Redesigning a nanobody against a Corynebacterium deaminase-reductase domain protein

The target is a Corynebacterium protein containing a bacterial bifunctional deaminase-reductase C-terminal domain. Its sequence, which may cover just one domain, is: MYKWPSIDQLIGPERRNQDDYWVRAVFASTITGSTSVNGRSQDLGNQLDTELLLGLREWAEVIVVGSGTVRAEDYAGVQPTDKKPNPAPLAVMTSSLDFDYDSRFFHDYHVPHLFMVPESSLQDPTNYTKVQKLQAFGEVISTGSGTVRECITTLVNRGFVRISCEGGPSILGGLISANAVDQFYLTIDPTLTNAVESPITRCTSDTTVKHKMRLESSMHCPDSTLFLRYGHPRVNSM

The site consists mostly of loops, with some helix and strand residues. The binder is a nanobody, a single antibody domain whose framework supports the loops CDR1, CDR2 and CDR3. It starts as: DVQLQESGGGLVQAGGSLRLSCAASGSTLGDYMTGWWRQAPGKEREFVARISWDGSTYLADSVKGRFTISIDSAENTLALQMNRLKPEDTAVYYCFAFGSGWYWGQGTQVTVSS

Here is the predicted structure of the unmutated complex.
Amino acid sequence: MYKWPSIDQLIGPERRNQDDYWVRAVFASTITGSTSVNGRSQDLGNQLDTELLLGLREWAEVIVVGSGTVRAEDYAGVQPTDKKPNPAPLAVMTSSLDFDYDSRFFHDYHVPHLFMVPESSLQDPTNYTKVQKLQAFGEVISTGSGTVRECITTLVNRGFVRISCEGGPSILGGLISANAVDQFYLTIDPTLTNAVESPITRCTSDTTVKHKMRLESSMHCPDSTLFLRYGHPRVNSM
Amino acid sequence: DVQLQESGGGLVQAGGSLRLSCAASGSTLGDYMTGWWRQAPGKEREFVARISWDGSTYLADSVKGRFTISIDSAENTLALQMNRLKPEDTAVYYCFAFGSGWYWGQGTQVTVSS
């Protein structure tokens, strides 16, 4: 008989002698590798997967996410907990600065948002009104050329060193290109799909890369959900 | 809202030490991510150190091993202990808190003479 894992078992430790910053990436997919079913990710995973996400949000000092995911998943801001009355801000990567101002993202949040924007988008005069409007909801921050590496560096330079990435596929692709993922959390929903509606990762650069990871934890639940945690090996001096 | 006031700046010889203090009122510092930034004349503001609600700390590479950050919950104050000071540490030091918004002190001058 399978037993339900605890949240502490799923989250696991950081490294003992922590680097300058620590990046955790968290995703769910079907057995067949789709991150959405019928256009939604909310049908993937179980209640424990939700608790894992919330636990990682409590650990984090900032949550990195693409504007596409904010829109598609109808994100609200991170909610306070008993331990953390001022929760981590969402750091939303966006080049278009396009948002639905009637959404939960702009009405259900507890700390200022961080809008991570390429310098070229900030310098485009057609965006000046959008930038001014976003400033009512948080801080608009230049990421230079707009890469994920520059986004992470910018956040670290502001003191945000416990970073959780919640997607989407292009953001994860950028983290992998930057070799920036310290721990990878994958929840596998026990569903076969005949299509992959959205992949876990998408490469946006001209060069593909690969990084071997070490399995740290593999736990399955009575409902057949599988929780995987991979850690980056500590031989990054290559 | 939280209101922040720095103190403890001054002139010190290279190799010396200073302790900056940041008194907070209006809210409990422990509810915020708090820390210190500095700005030298004609230069961009530079992150120095922060401490999180759970007591975890991070220091910029330029000050690691020399500076220590702490909170005194009873006094509701944030401290920055600065040892082995160098001329390049000369700057106005600002304490900050992040939570429901960004909150900043007025700054305190630190000058390190060689």

Numbering runs sequentially along each chain, without an antibody scheme. The target's site includes the stretch from Val156 to Arg162, acidic Glu61 and Glu139, and loops carrying Pro89 and Pro112.

All structures and binding effects here come from computation, not experiment. Each trial makes replacements in the best design so far, called the template.

What does p.Tyr58His do in CDR2, where the binder's tyrosine rests against target Asp20, Val156 and Val161? It is predicted to destabilize the complex, so the template stays. The variant has no reliable pose to inspect, but a smaller, more polar ring may cover the valines less well.

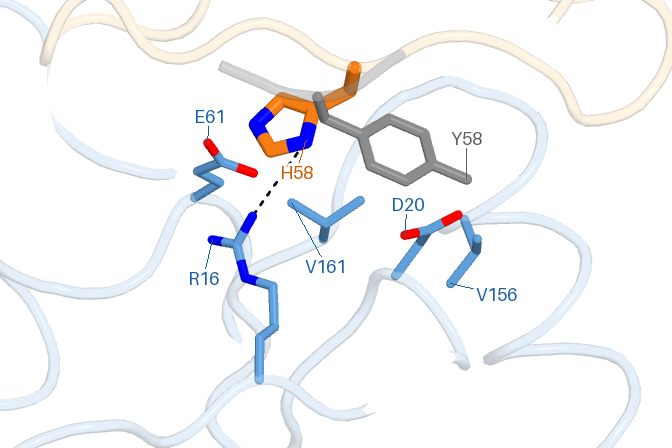
The p.Tyr58His replacement near target Asp20, Val156 and Val161, with the old side chain gray, the new one orange and target residues blue. Dashes in these pictures mark polar contacts in a single prediction; the text counts only contacts that most of the models share.

How does p.Phe98His fare in CDR3, where phenylalanine touches target Pro89, Pro112 and Phe160? The replacement is expected to hurt. Its binding geometry is uncertain, though these nonpolar neighbors probably offer histidine's nitrogens little in exchange for the water they would give up.

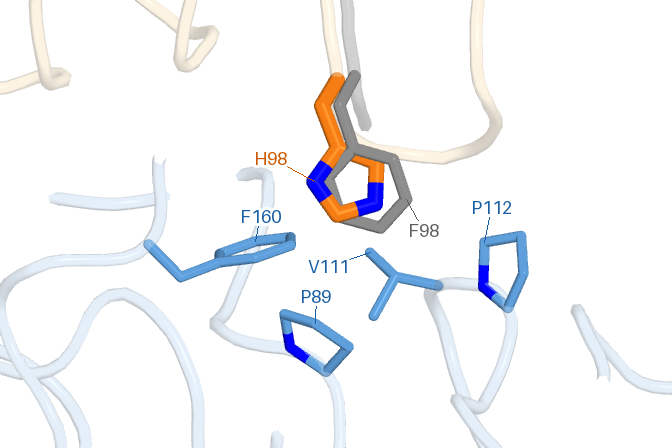
Binder p.Phe98His with target Pro89, Val111, Pro112 and Phe160.

What about p.Arg50Asn? This CDR2 arginine forms a salt bridge with target Glu61, and it lies against Gly159 while hydrogen bonding to its backbone. The prediction is a less stable complex, with no dependable placement of the binder. Asparagine is neutral and much shorter, so it cannot form the salt bridge and may not reach the backbone either.

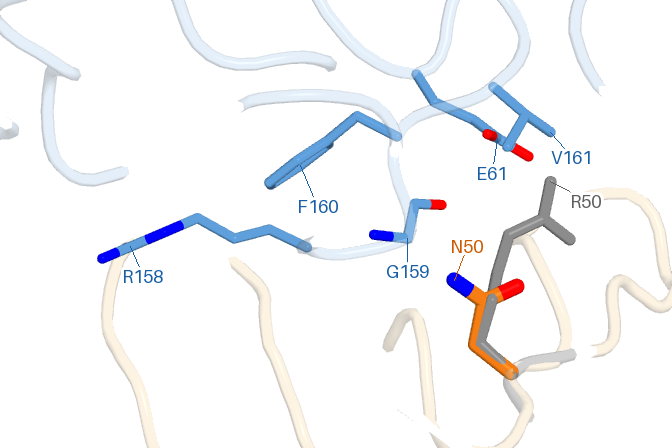
The p.Arg50Asn variant laid onto the template's pose, with target Glu61 and Gly159.

What follows from p.Asp54Gly, at a CDR2 aspartate that pairs with target Arg162? This is expected to hurt, and the starting design remains the template. No trustworthy pose emerges. Loss of the salt bridge is a likely cause, although glycine could also loosen the loop.

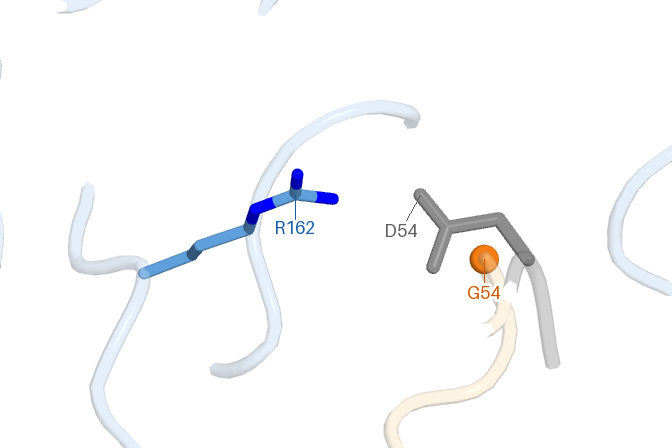
The p.Asp54Gly variant laid onto the template's pose beside target Arg162.

What happens with p.Met33Phe + p.Trp53Tyr? Met33 in CDR1 touches target Phe160, and Trp53 in CDR2 leans on target Lys84. Together the replacements are predicted to stabilize the complex greatly, and both enter the template.

Phe33 meets target Glu61 and Gly159 as well as Phe160, while Tyr53 touches Lys84 and Asn86. Binder Phe98 also trades its contact with Phe160 for Val111. A broad, rigid ring at 33 may fill the space better than methionine, but this trial alone cannot divide the credit.

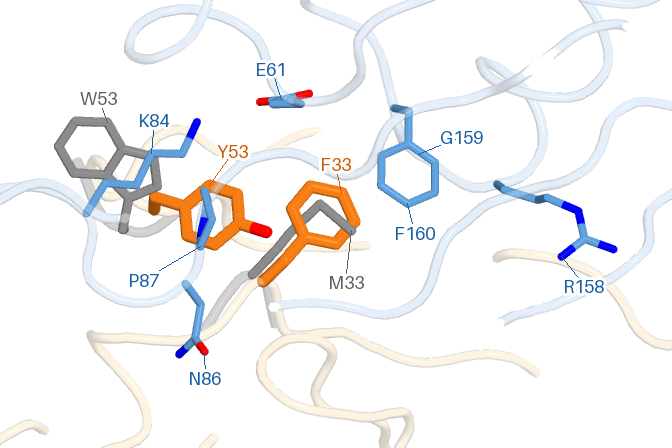
Binder p.Met33Phe + p.Trp53Tyr with target Glu61, Lys84, Asn86, Gly159 and Phe160.

How does p.Arg50Lys affect the position that links target Glu61 and the Gly159 backbone? A large destabilization is predicted, and Arg50 stays. The binder adopts a different pose, in which lysine pairs with target Glu139, contacts Gln135 and hydrogen bonds to the backbones of Gln135 and Gly138. Positive charge alone seems insufficient to hold the original arrangement, perhaps because arginine's broad guanidinium group can span partners that lysine's amine cannot.

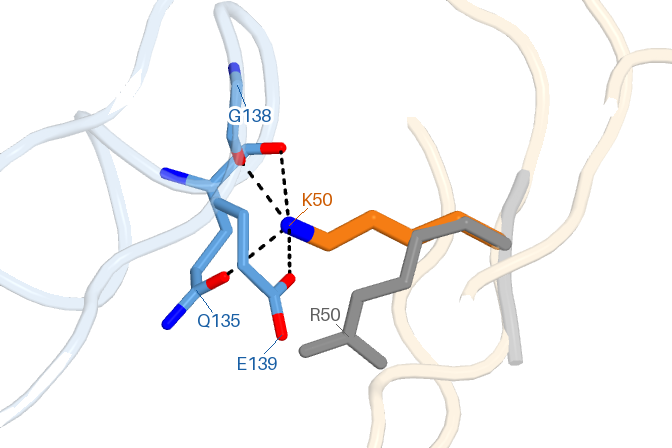
Binder p.Arg50Lys, with the template laid onto the variant's pose near target Gln135, Gly138 and Glu139.

What comes of p.Tyr58Val, with the tyrosine now lying against target Asp19, Val156 and Val161? It is expected to hurt badly, and the binder cannot be placed with confidence. Valine is nonpolar but short, so reach and shape probably matter here alongside hydrophobicity.

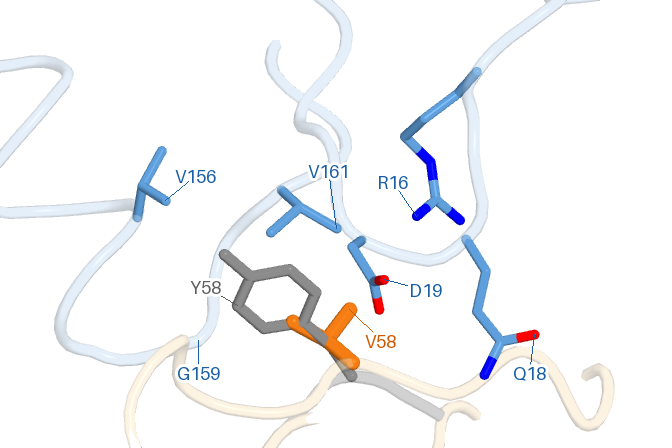
Binder p.Tyr58Val with target Asp19, Val156, Gly159 and Val161.

And p.Phe98Leu, where the ring currently touches target Pro89, Val111 and Pro112? This is predicted to stabilize the complex, and Leu98 joins the template. Leucine keeps the proline contacts and touches Phe160 in place of Val111. Elsewhere, binder Tyr32 settles against target Asn86 and binder Trp102 against Glu139, while binder Ser100 loses its backbone hydrogen bond to Asn86. The patch appears to need a well-fitting nonpolar group, which need not be aromatic.

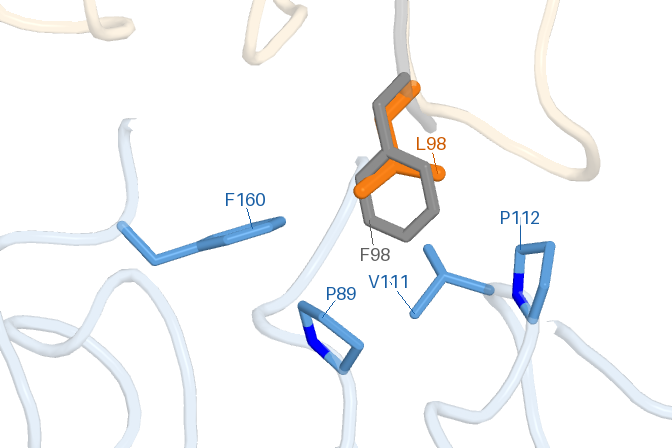
Binder p.Phe98Leu with target Pro89, Val111, Pro112 and Phe160.

What is the effect of p.Ser52Ile, at a CDR2 serine that hydrogen bonds to target Glu61? It is expected to help and is carried forward. Isoleucine gives up the hydrogen bond and rests against Glu61 instead. Glutamate has a hydrocarbon stem, and its charge is already paired with binder Arg50, so extra packing may be worth more than the hydroxyl.

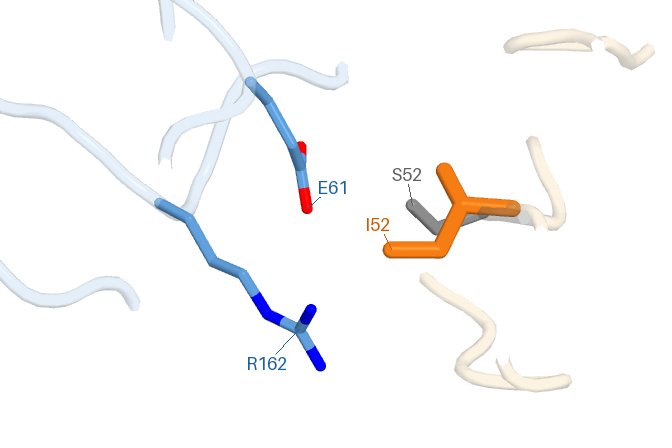
Binder p.Ser52Ile beside target Glu61 and Arg162.

How does CDR1 respond to p.Asp31Asn + p.Phe33Glu? Asp31 touches target Pro85 and makes a backbone hydrogen bond to Asn86, while Phe33 covers target Glu61, Gly159 and Phe160. The pair is predicted to destabilize the complex severely, and neither is kept. The pose is unresolved. Putting a negative charge near Glu61 is a plausible problem, but the effect of Asn31 cannot be separated out.

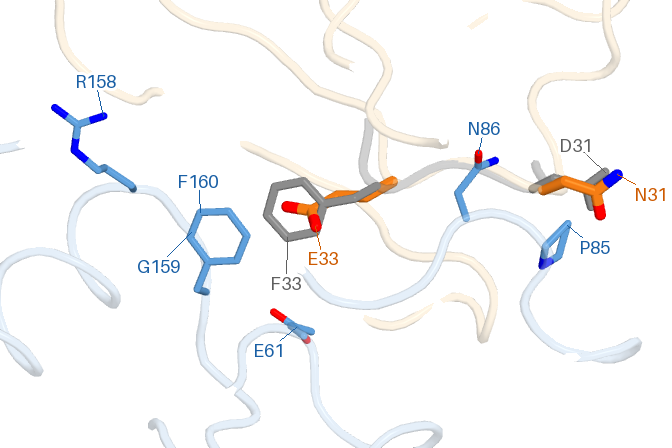
The p.Asp31Asn + p.Phe33Glu variant laid onto the template's pose, with target Glu61, Pro85, Asn86 and Phe160.

What does p.Tyr58Arg bring, given that the template's tyrosine contacts target Val156, Gly159 and Val161? The expectation is that it hurts, so Tyr58 remains. Arginine keeps Gly159 and Val161 and hydrogen bonds to the target's Asp19 backbone, but it leaves Val156, and binder Lys64 loses its own bond to that backbone. The new bond thus seems merely to replace an existing one, at a cost in packing.

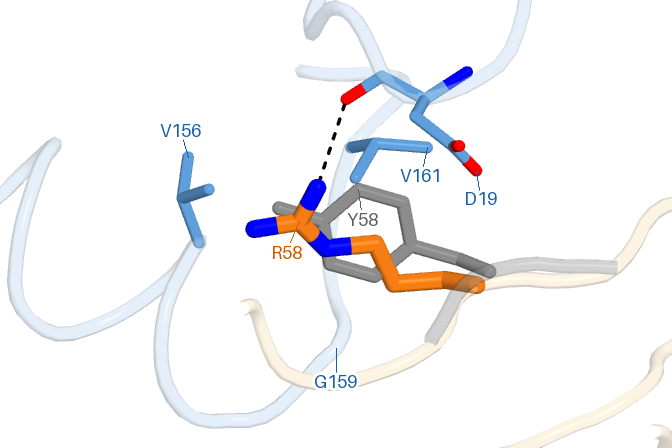
Binder p.Tyr58Arg with target Asp19, Val156, Gly159 and Val161.

What if p.Phe33Met restores the starting residue where phenylalanine touches target Glu61, Gly159 and Phe160? The complex is predicted to be far less stable. Methionine retains Gly159 and Phe160 but misses Glu61. Binder Tyr53 gains a hydrogen bond to the target's Glu58 backbone, while binder Trp102 loses its packing against Pro112 and Glu139. Since Tyr53 is still present, this trial isolates the value of Phe33 in the template, where the ring may also help seat CDR3.

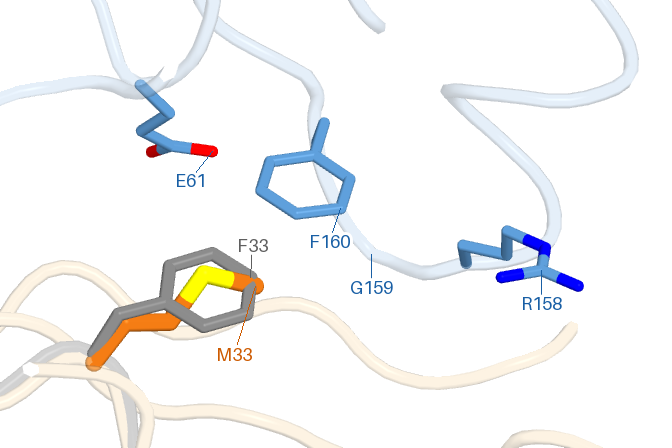
Binder p.Phe33Met with target Glu61, Arg158, Gly159 and Phe160.

How does p.Arg50Lys play out now that Ile52 and Leu98 are in place? Arginine still engages target Glu61 and Gly159. The replacement is again expected to hurt greatly, this time leaving no convincing pose. Similar outcomes in different templates strengthen the inference that arginine's geometry matters.

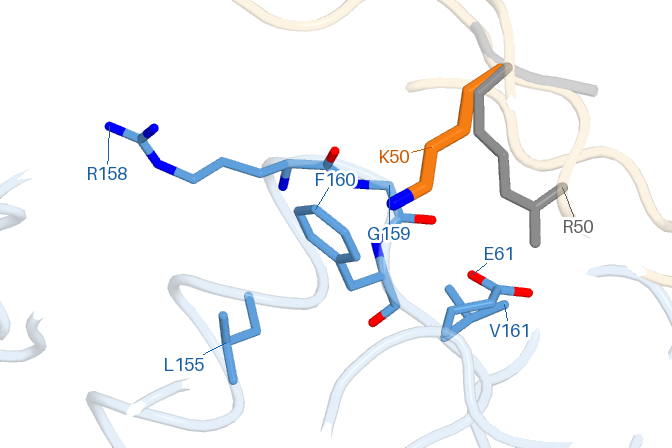
The p.Arg50Lys variant laid onto the template's pose, with target Glu61, Gly159 and Phe160.

Where does p.Trp102Leu lead, at a CDR3 tryptophan spanning target Pro112, Glu139 and Phe160? It is predicted to destabilize the complex sharply. Leucine only grazes Pro112 and Glu139, and binder Leu98 loses contact with Pro89, although binder Ser100 regains its backbone hydrogen bond to Asn86. Leucine is probably too small for the surface that the indole ring covers.

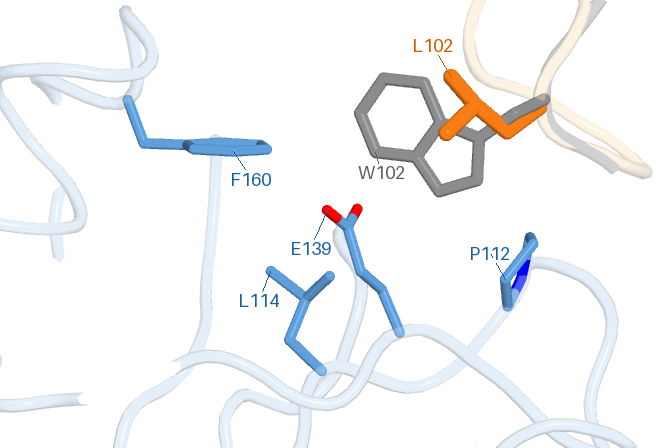
Binder p.Trp102Leu with target Pro112, Leu114, Glu139 and Phe160.

What about p.Leu98His, where leucine sits among target Pro89, Pro112 and Phe160? This is expected to hurt a great deal, so Leu98 stays. The new contacts cannot be read reliably, but histidine fares worse than both phenylalanine and leucine, suggesting that polarity is the trouble.

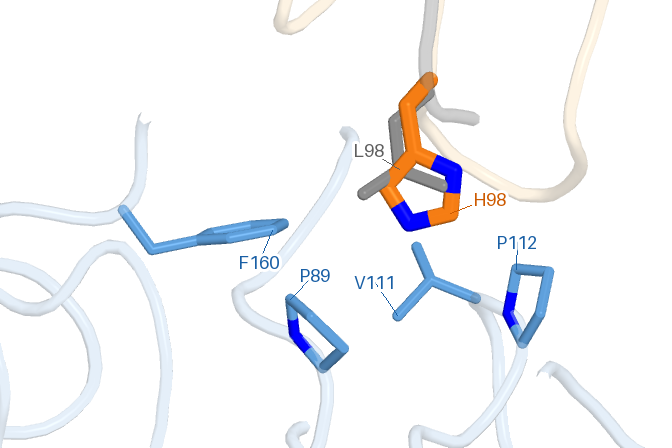
The p.Leu98His variant laid onto the template's pose, with target Pro89, Val111, Pro112 and Phe160.

The best design overall carries p.Met33Phe + p.Ser52Ile + p.Trp53Tyr + p.Phe98Leu. It is predicted to form a far more stable complex than the starting nanobody, and its interface is modelled with confidence. Its sequence is: DVQLQESGGGLVQAGGSLRLSCAASGSTLGDYFTGWWRQAPGKEREFVARIIYDGSTYLADSVKGRFTISIDSAENTLALQMNRLKPEDTAVYYCFALGSGWYWGQGTQVTVSS

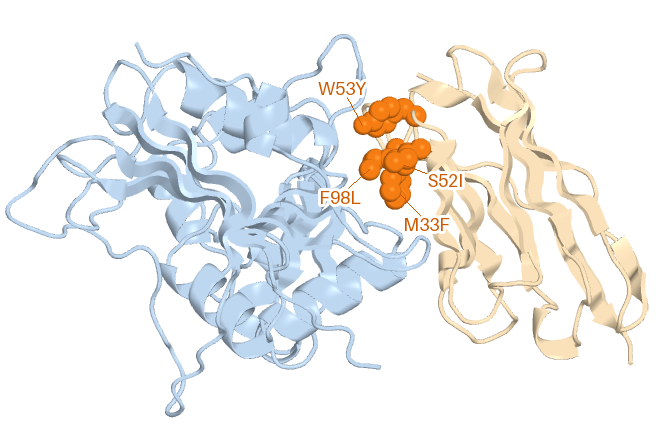
The whole final complex, with the target pale blue, the binder pale orange and side chains that differ from the start as orange spheres.

Against this target, the predictions favor nonpolar side chains of the right size around its Phe160: phenylalanine at binder position 33, leucine at 98 and the broad tryptophan at 102. At target Glu61, they favor binder Arg50 for the salt bridge and Ile52 for packing. They also favor keeping binder Asp54 opposite Arg162, and binder Tyr58 across Val156 and Val161.

Other modelled contacts have not been tested on their own. Binder Asp31, Tyr32 and Tyr53 meet the target's Lys83 to Asn86 loop, framework Trp37 and Phe47 lie against target Arg158, and framework Lys64 reaches target Asp19.

The predictions argue against histidine at binder position 98, methionine at 33 and probably an acid there too, leucine at 102, and glycine at 54. They likewise disfavor histidine, valine or arginine at 58, and asparagine or even the similarly charged lysine at 50.